# Side-chain swaps in a minibinder against RNA polymerase subunit omega

The target is omega, a small subunit of DNA-directed RNA polymerase, here from the PVC group of bacteria.

Target sequence: MNLNYLNIAEEKIPNIPMLVNLISYRTRQLNAGARPMVKPDHPEQDKHDIVLKEIAEGLLTAEMVFSQEEPEIPGLDFDASILL

Starting binder, a helical design of 84 residues: PSREERFEILRRENKIEVKRLAREKGISKALALKELFVEIAGKYDPDVARKQADDLDAAAKYPAEHIVDISIEFLAKFILEKIQ

Co-folded model of the target and the binder:
Amino acid sequence: MNLNYLNIAEEKIPNIPMLVNLISYRTRQLNAGARPMVKPDHPEQDKHDIVLKEIAEGLLTAEMVFSQEEPEIPGLDFDASILL
Amino acid sequence: PSREERFEILRRENKIEVKRLAREKGISKALALKELFVEIAGKYDPDVARKQADDLDAAAKYPAEHIVDISIEFLAKFILEKIQ
């Protein structure tokens, strides 16, 4: 991963478990064909670095993915066990 | 070598070491990475080692495909910033 993007992402999301899960979750979305919210630095940029760029530019936040109310009833886009 | 080059070397070495530990001990890559984190961080600061182990446990609730690779990067960043 790009060290500069990683440093900025860690500043924005200092909860490391949450940051790791956000990167993993968003990378799955990109691998499944979701469009990046940023222009990749180059056409073959690693998807982890694309996700880090999304976080660094403020376009992807933990709140966008995990801001659903605490799951008392499973109905989120992802299993509540992903958050835990 | 540049800071970025040192980070890339550390990332590669950590990935190799995690695979080696997993194979030798017959354990998952996630558990091997946790042991490696505790060993390295424990030499620096035992309280940091405990926190890193807890963070990895919290992040590793899912299949380890992306989580392990992402967490290897955080270990490389820790070594670069605290030990080197």

The site on the target is largely helical. It takes in the N-terminal residues from M1 to E10, a nonpolar patch of I16, P17, L19, V20 and I23, and a polar flank including N21, S24, T27, R28 and H48.

All structures and binding effects here are computed, not measured. Each variant is built on the incumbent, the best design so far, and compared with it. Swaps are always in the binder, and target residues are labelled as such.

## E4Q

E4, in binder helix 1, only grazes target N4. Scoring places E4Q above the starting design in predicted binding, so it becomes the incumbent. The glutamine hydrogen-bonds to the backbone of target M1 and L3 and rests against target N2, while binder F7 picks up target M1. An amide can both donate and accept hydrogen bonds, which probably suits exposed backbone better than a carboxylate does.

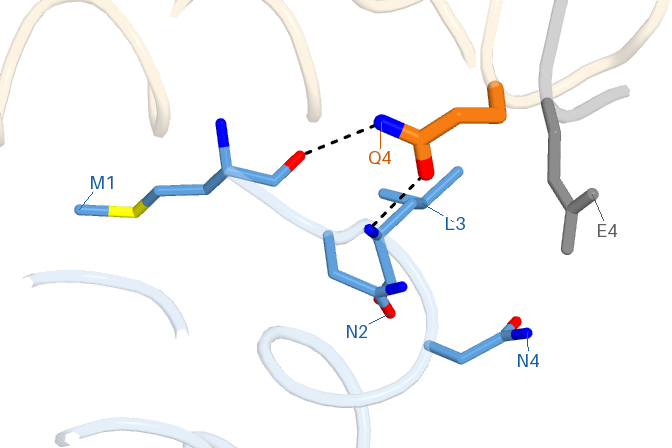
E4Q beside target M1, N2, L3 and N4, with the old side chain gray, the new one orange and target residues blue. Only one of the repeated predictions is pictured each time, with dashes for its possible hydrogen bonds; the text counts only contacts that most of the models share.

## A64D

A64 sits in a binder loop, with no lasting target contact. Modelled in the complex, A64D seems no different as a binder and is set aside. The aspartate hydrogen-bonds to target S24, perhaps earning only enough to pay for the water it sheds.

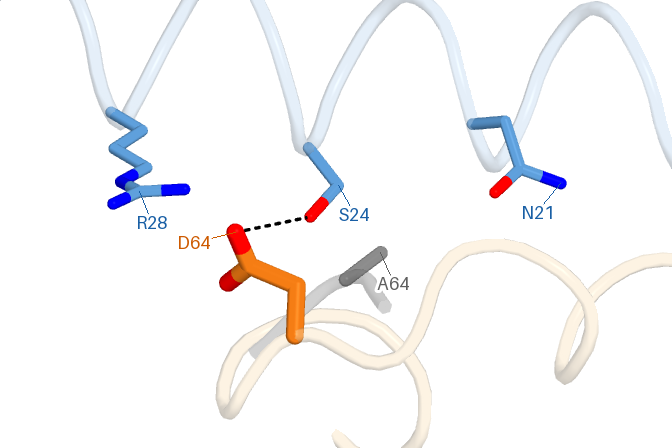
A64D with target N21, S24 and R28.

## Q4I

Isoleucine replaces the glutamine bonded to the backbone of target M1 and L3. Per the model, binding moves sharply downward. I4 finds no steady partner, binder R3 loses target L3, and binder F7 and I70 both lose target M1. The glutamine apparently holds the target's N-terminus where other side chains can reach it.

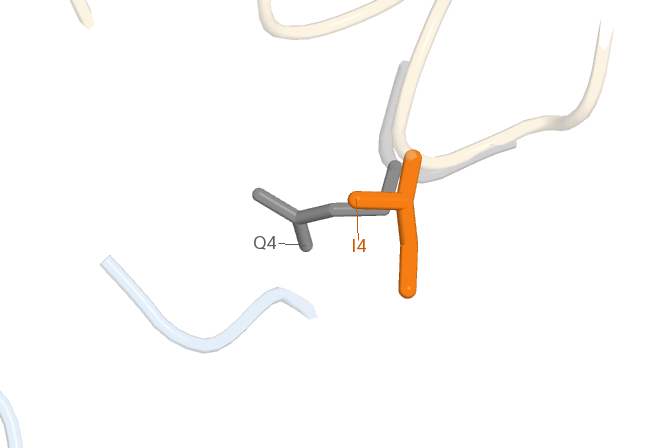
Q4I, with the old binder laid onto the new pose.

## F7N/A58I/H66E/I70Y

Binder F7 lies against target M1 and L3, and A58, in helix 3, against target P17. In helix 4, H66 skims the polar flank and I70 covers target M1, V20, I23 and S24. In this binder, the swaps greatly reduce predicted binding. No reliable arrangement of the complex emerges. Lost nonpolar surface at position 7 or crowding at 70 could be responsible, but neither is isolated.

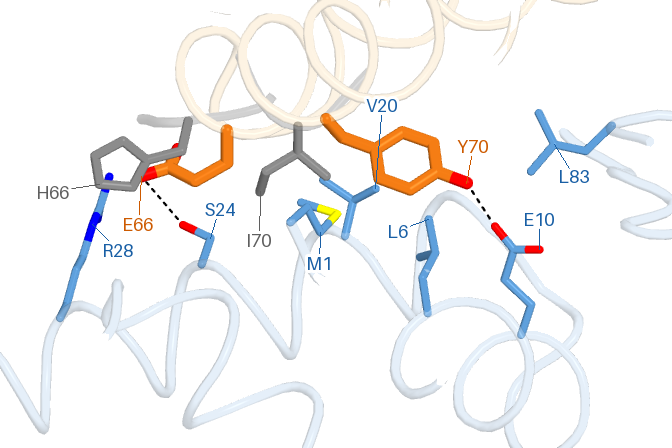
I70Y and H66E among target residues including M1, V20, S24 and R28.

## Q4N/F7Y/K61R/A64V

Binder Q4 and F7 both engage target M1 and L3, whereas K61 and A64 have no steady partners. Due to these swaps, the modelled interaction is severely undermined, and the binder's placement becomes uncertain. Asparagine keeps the amide but may be too short to reach the target backbone, though the other swaps could also contribute.

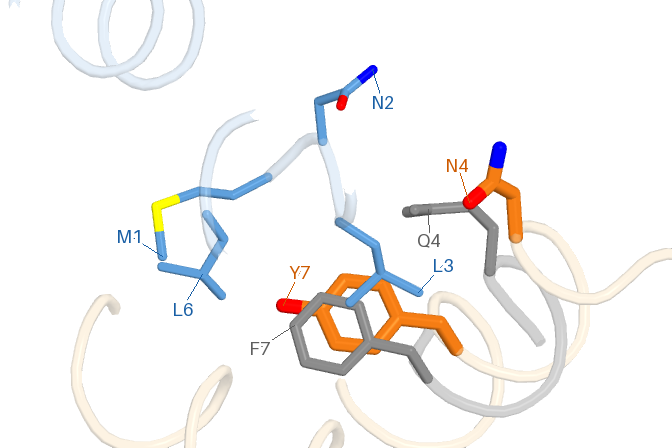
F7Y and Q4N with target M1, N2, L3 and L6.

## F7R/D55F/K61D/H66Y

Binder F7 meets target M1 and L3, and binder D55 meets target P17. K61 is free of the target, and H66 brushes its polar flank. Scoring puts this set far below the incumbent in predicted binding. There is no trustworthy pose to explain why. A charge in place of the F7 ring is one suspect, but the swaps cannot be judged separately.

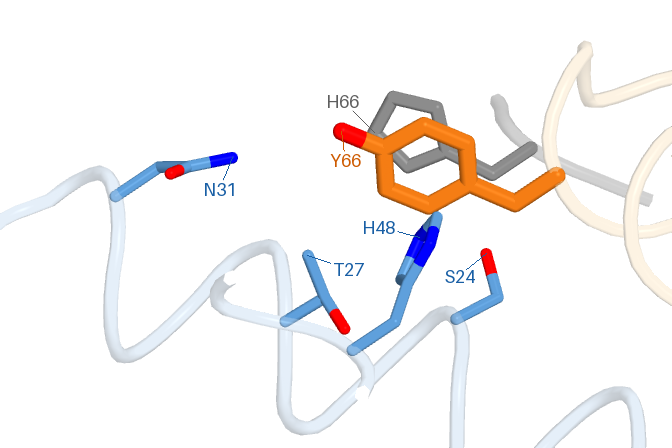
H66Y laid onto the earlier design's pose, near target S24, T27, N31 and H48.

## Q4F

An aromatic ring replaces the amide that engages target M1, N2 and L3. The Q4F variant, as modelled, appears to be a much weaker binder and cannot be placed with confidence. Like isoleucine, phenylalanine has no side-chain group to replace the backbone hydrogen bonds, and nonpolar bulk seems a poor substitute.

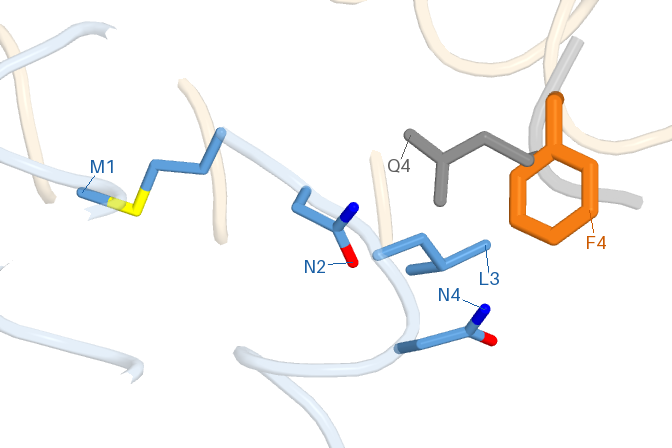
Q4F beside target M1, N2, L3 and N4.

## F74V

F74, in binder helix 4, nestles among target L6, E10, I16, L19 and V20. According to the model, binding falls after F74V. Valine only just reaches target I16 and V20. Binder R3 loses target L3, although binder I70 gains target H48. The small side chain probably leaves this mostly hydrophobic hollow underfilled.

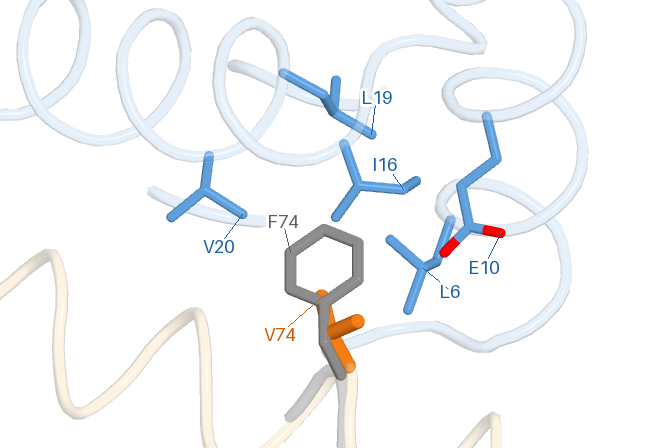
F74V with target L6, E10, I16, L19 and V20.

## R3K/Y62L/E65P/I70V

Binder R3 touches target L3, loop residue Y62 grazes target N21, E65 has no steady contact, and I70 spans target M1, V20, I23 and S24. In this binder, the combination reduces predicted binding.

K3 keeps target L3, L62 rests on target N21, and P65 meets target S24 and R28, its backbone hydrogen-bonding to the serine. However, V70 no longer reaches target S24, and target M1 loses both its packing with binder F7 and its hydrogen bond with binder E73. Those losses plausibly outweigh the gains.

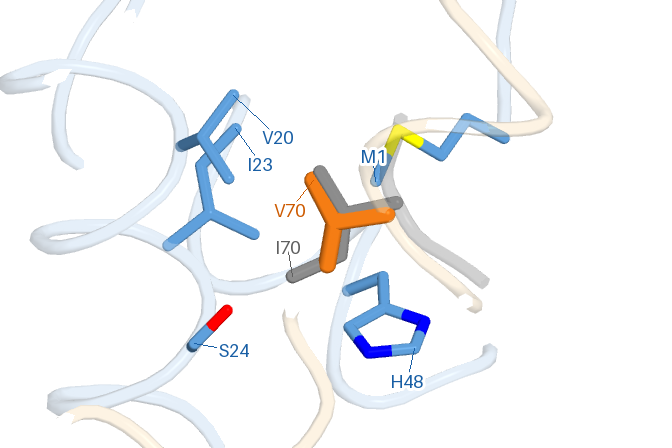
I70V with target M1, V20, I23, S24 and H48.

## L80G

L80, late in binder helix 4, makes glancing contact with target L3. With L80G, the computed interaction is undermined. Glycine has no steady contact, but so small a loss hardly explains the result. Its flexibility may destabilize the helix that carries binder F74 and K77.

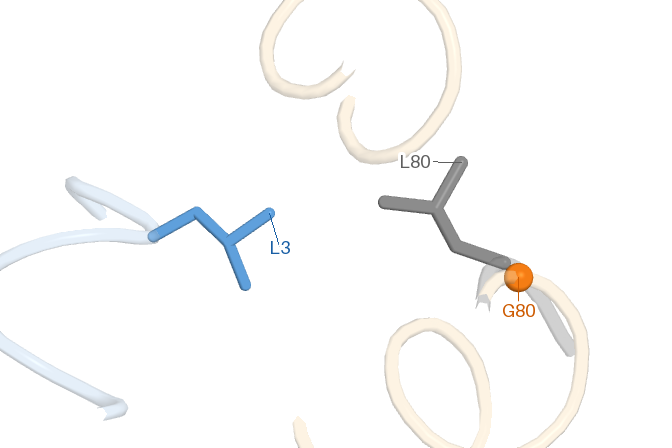
L80G beside target L3.

## R11M/Y62F/E73V/K77F

Binder R11 and Y62 lightly touch target M1 and N21, respectively, and E73 hydrogen-bonds to the backbone of target M1. Binder K77 lies along target L3, L6 and N7, with a hydrogen bond to that asparagine and a salt bridge to target E10. Scoring ranks the variant's predicted binding far below the incumbent's, and no dependable pose results. Losing the lysine's polar contacts is a likely cause, though untested alone.

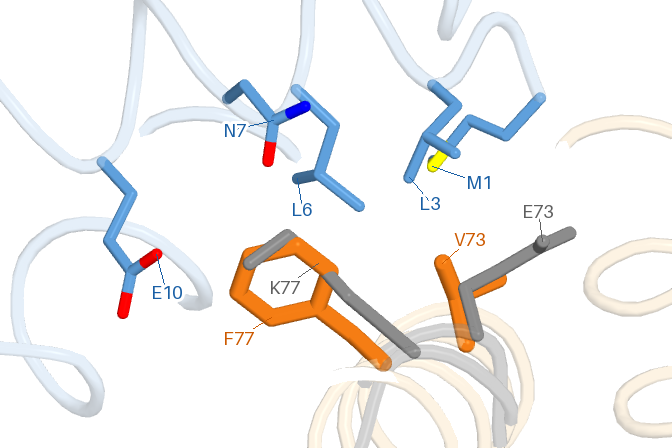
K77F and E73V with target M1, L3, L6, N7 and E10.

## D55Y

D55, in binder helix 3, leans on target P17. Modelled with the target, D55Y looks a much stronger binder, and it joins E4Q in the incumbent. The tyrosine spreads across target P17, V20, N21 and F78 and hydrogen-bonds to the asparagine.

The pose also shifts. Binder Q52, I70 and F74 gain target I16, H48 and I23, respectively, while binder A58 and A59 leave target P17 and binder I67 leaves target N21. A broad ring probably covers this largely nonpolar surface better than a short, charged side chain can.

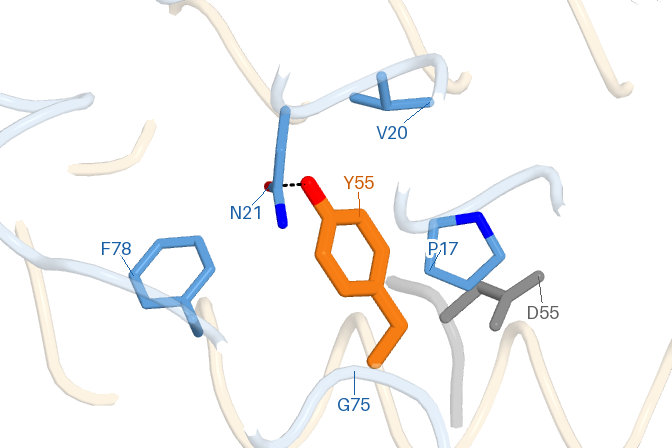
D55Y near target P17, V20, N21 and F78, with the old binder laid onto the new pose.

## Q4W/Y55I/Y62L/S71L

Binder Q4 holds the target's N-terminal backbone, and Y55 covers the patch around target P17. Binder Y62 now lies against target F78, A80 and L83, and S71 grazes target V20. Per the model, binding drops steeply, leaving no well-defined complex. Removing Q4 might suffice, given the single swaps there, but the loss of the Y55 ring may add to it.

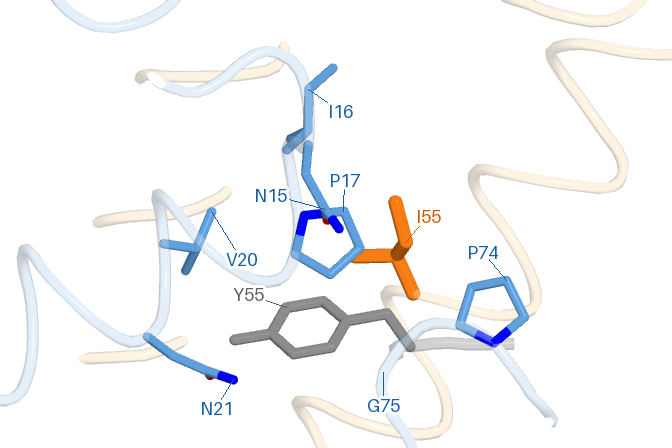
Y55I laid onto the earlier design's pose, near target residues including I16, P17, V20 and N21.

## I70L

Binder I70 now contacts target M1, V20, I23, S24 and H48. In this binder, I70L does not appreciably alter predicted binding, so isoleucine stays. Leucine keeps the same partners, although binder Y62 loses target A80. At equal size, the branching seems to matter little.

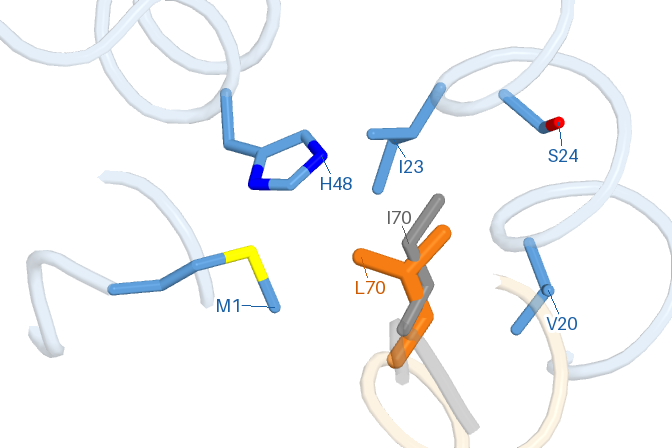
I70L with target M1, V20, I23, S24 and H48.

## Y55A/P63K/E73Y/E81R

Binder Y55 spans target P17, V20, N21 and F78, and E73 bonds to target M1. Binder P63 and E81 skim target L83 and N7, respectively. Owing to these swaps, the predicted interaction is weakened.

A55 retains only target P17, K63 has no steady partner, and Y73 touches target M1 without the hydrogen bond. Binder I70 also loses target M1 and H48. R81 forms a salt bridge with target E10, which apparently cannot offset the lost packing.

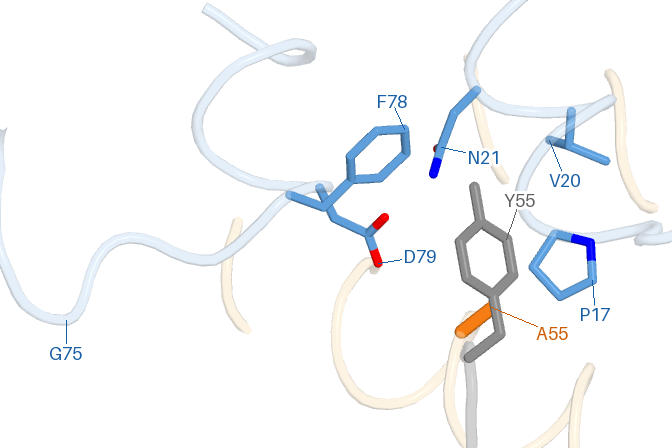
Y55A among target residues including P17, V20, N21 and F78.

## E8D/V48Y/K51M/E73A

Binder E8 has no steady contact, and E73 hydrogen-bonds to the backbone of target M1. In binder helix 3, V48 grazes target I16 and K51 rests on target P74. Scoring places this variant above the incumbent in predicted binding, and all its swaps are carried forward.

Y48 settles against target I16, and M51 covers target I16 and P17. Binder A73 and R11 touch target M1, and D8 just reaches it. Some contacts lapse, including binder Y55 with target F78 and binder I70 with target M1. Better burial of target I16 and P17 is a plausible explanation, though no single swap can take the credit.

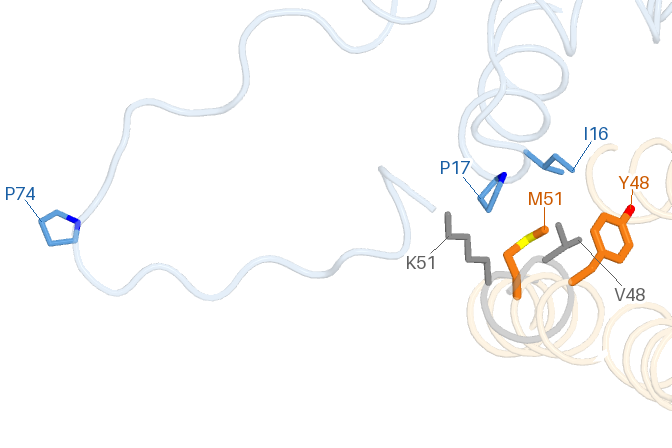
K51M and V48Y with target I16, P17 and P74.

## R3K/R50K/Y55F/H66D

Binder R3 touches target L3, and R50 has no steady partner. Y55 covers target P17 and V20 and bonds to target N21, while H66 lies on target S24 and T27 and bonds to target H48. The modelled variant seems about as good a binder as the incumbent, which stays.

K3 keeps target L3, K50 remains free, and D66 hydrogen-bonds to target S24 and H48. F55 holds target P17 and V20 but loses target N21. The ring may therefore matter more than its hydroxyl, unless the other swaps compensate.

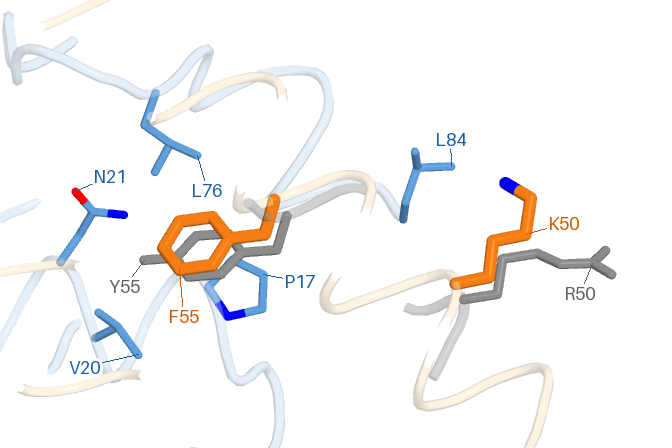
Y55F and R50K with target P17, V20, N21, L76 and L84.

## Y62K

In this incumbent, binder Y62 has no lasting target contact. Per the model, binding after Y62K moves neither up nor down, and the swap is not kept. Lysine finds no partner either, though binder F74 picks up target L19. This loop position probably contributes little in the present pose.

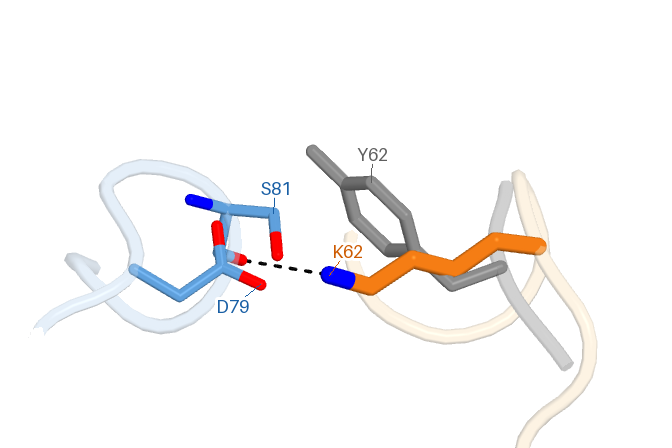
Y62K near target D79 and S81.

## Y48F/Q52I/Y55I/H66R

Binder Y48 rests on target I16, which Q52 only brushes. Y55 engages target P17, V20 and N21, and H66 engages target S24, T27 and H48. In this binder, the swaps reduce expected binding, so the incumbent stands.

F48 and I52 make much the same contacts as before, while I55 loses target N21. R66 hydrogen-bonds to target S24 but brings its positive charge close to target R28. Repulsion there and the missing ring at 55 are both plausible causes.

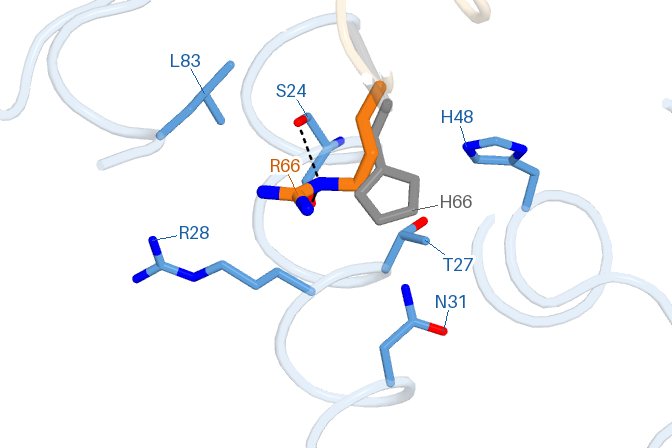
H66R among target residues including S24, T27, R28 and H48.

## What the target wants from a binder

The best design overall is E4Q/E8D/V48Y/K51M/D55Y/E73A. It has a confidently modelled interface and is predicted to bind far better than the start.

Its sequence: PSRQERFDILRRENKIEVKRLAREKGISKALALKELFVEIAGKYDPDYARMQADYLDAAAKYPAEHIVDISIAFLAKFILEKIQ

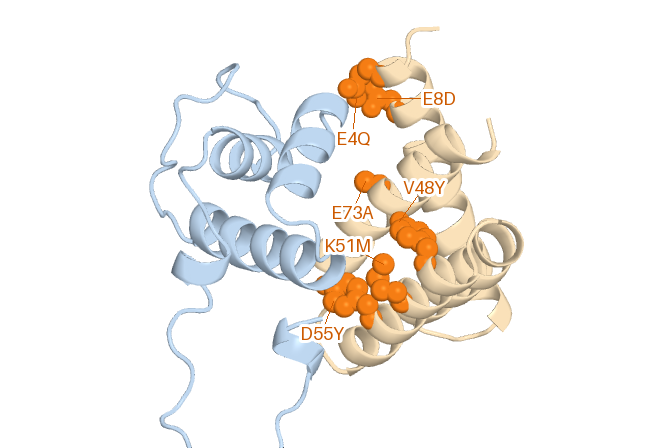
The whole final complex, with the target pale blue, the binder pale orange and side chains that differ from the start as orange spheres.

At the target's N-terminus, the predictions favor glutamine at binder position 4 to pair with the backbone, supported by R3, F7 and R11 around target M1 and L3. On helix 3 they favor an aromatic ring at 55 over target P17 and V20, with tyrosine best supported. Y48 and M51 extend that cover to target I16, although their evidence comes from a combined swap.

On helix 4 they favor isoleucine or leucine at 70 and the large hydrophobic ring of F74. Less directly, they support K77, which pairs with target N7 and E10. The hydrogen bond from position 73 appears dispensable, and loop positions 62 and 64 tolerate the single swaps tried.

The predictions argue against nonpolar side chains at 4, a small residue at 74 and glycine at 80. More tentatively, they disfavor replacing F7 or K77, giving up the ring at 55, and placing a positive charge at 66 beside target R28.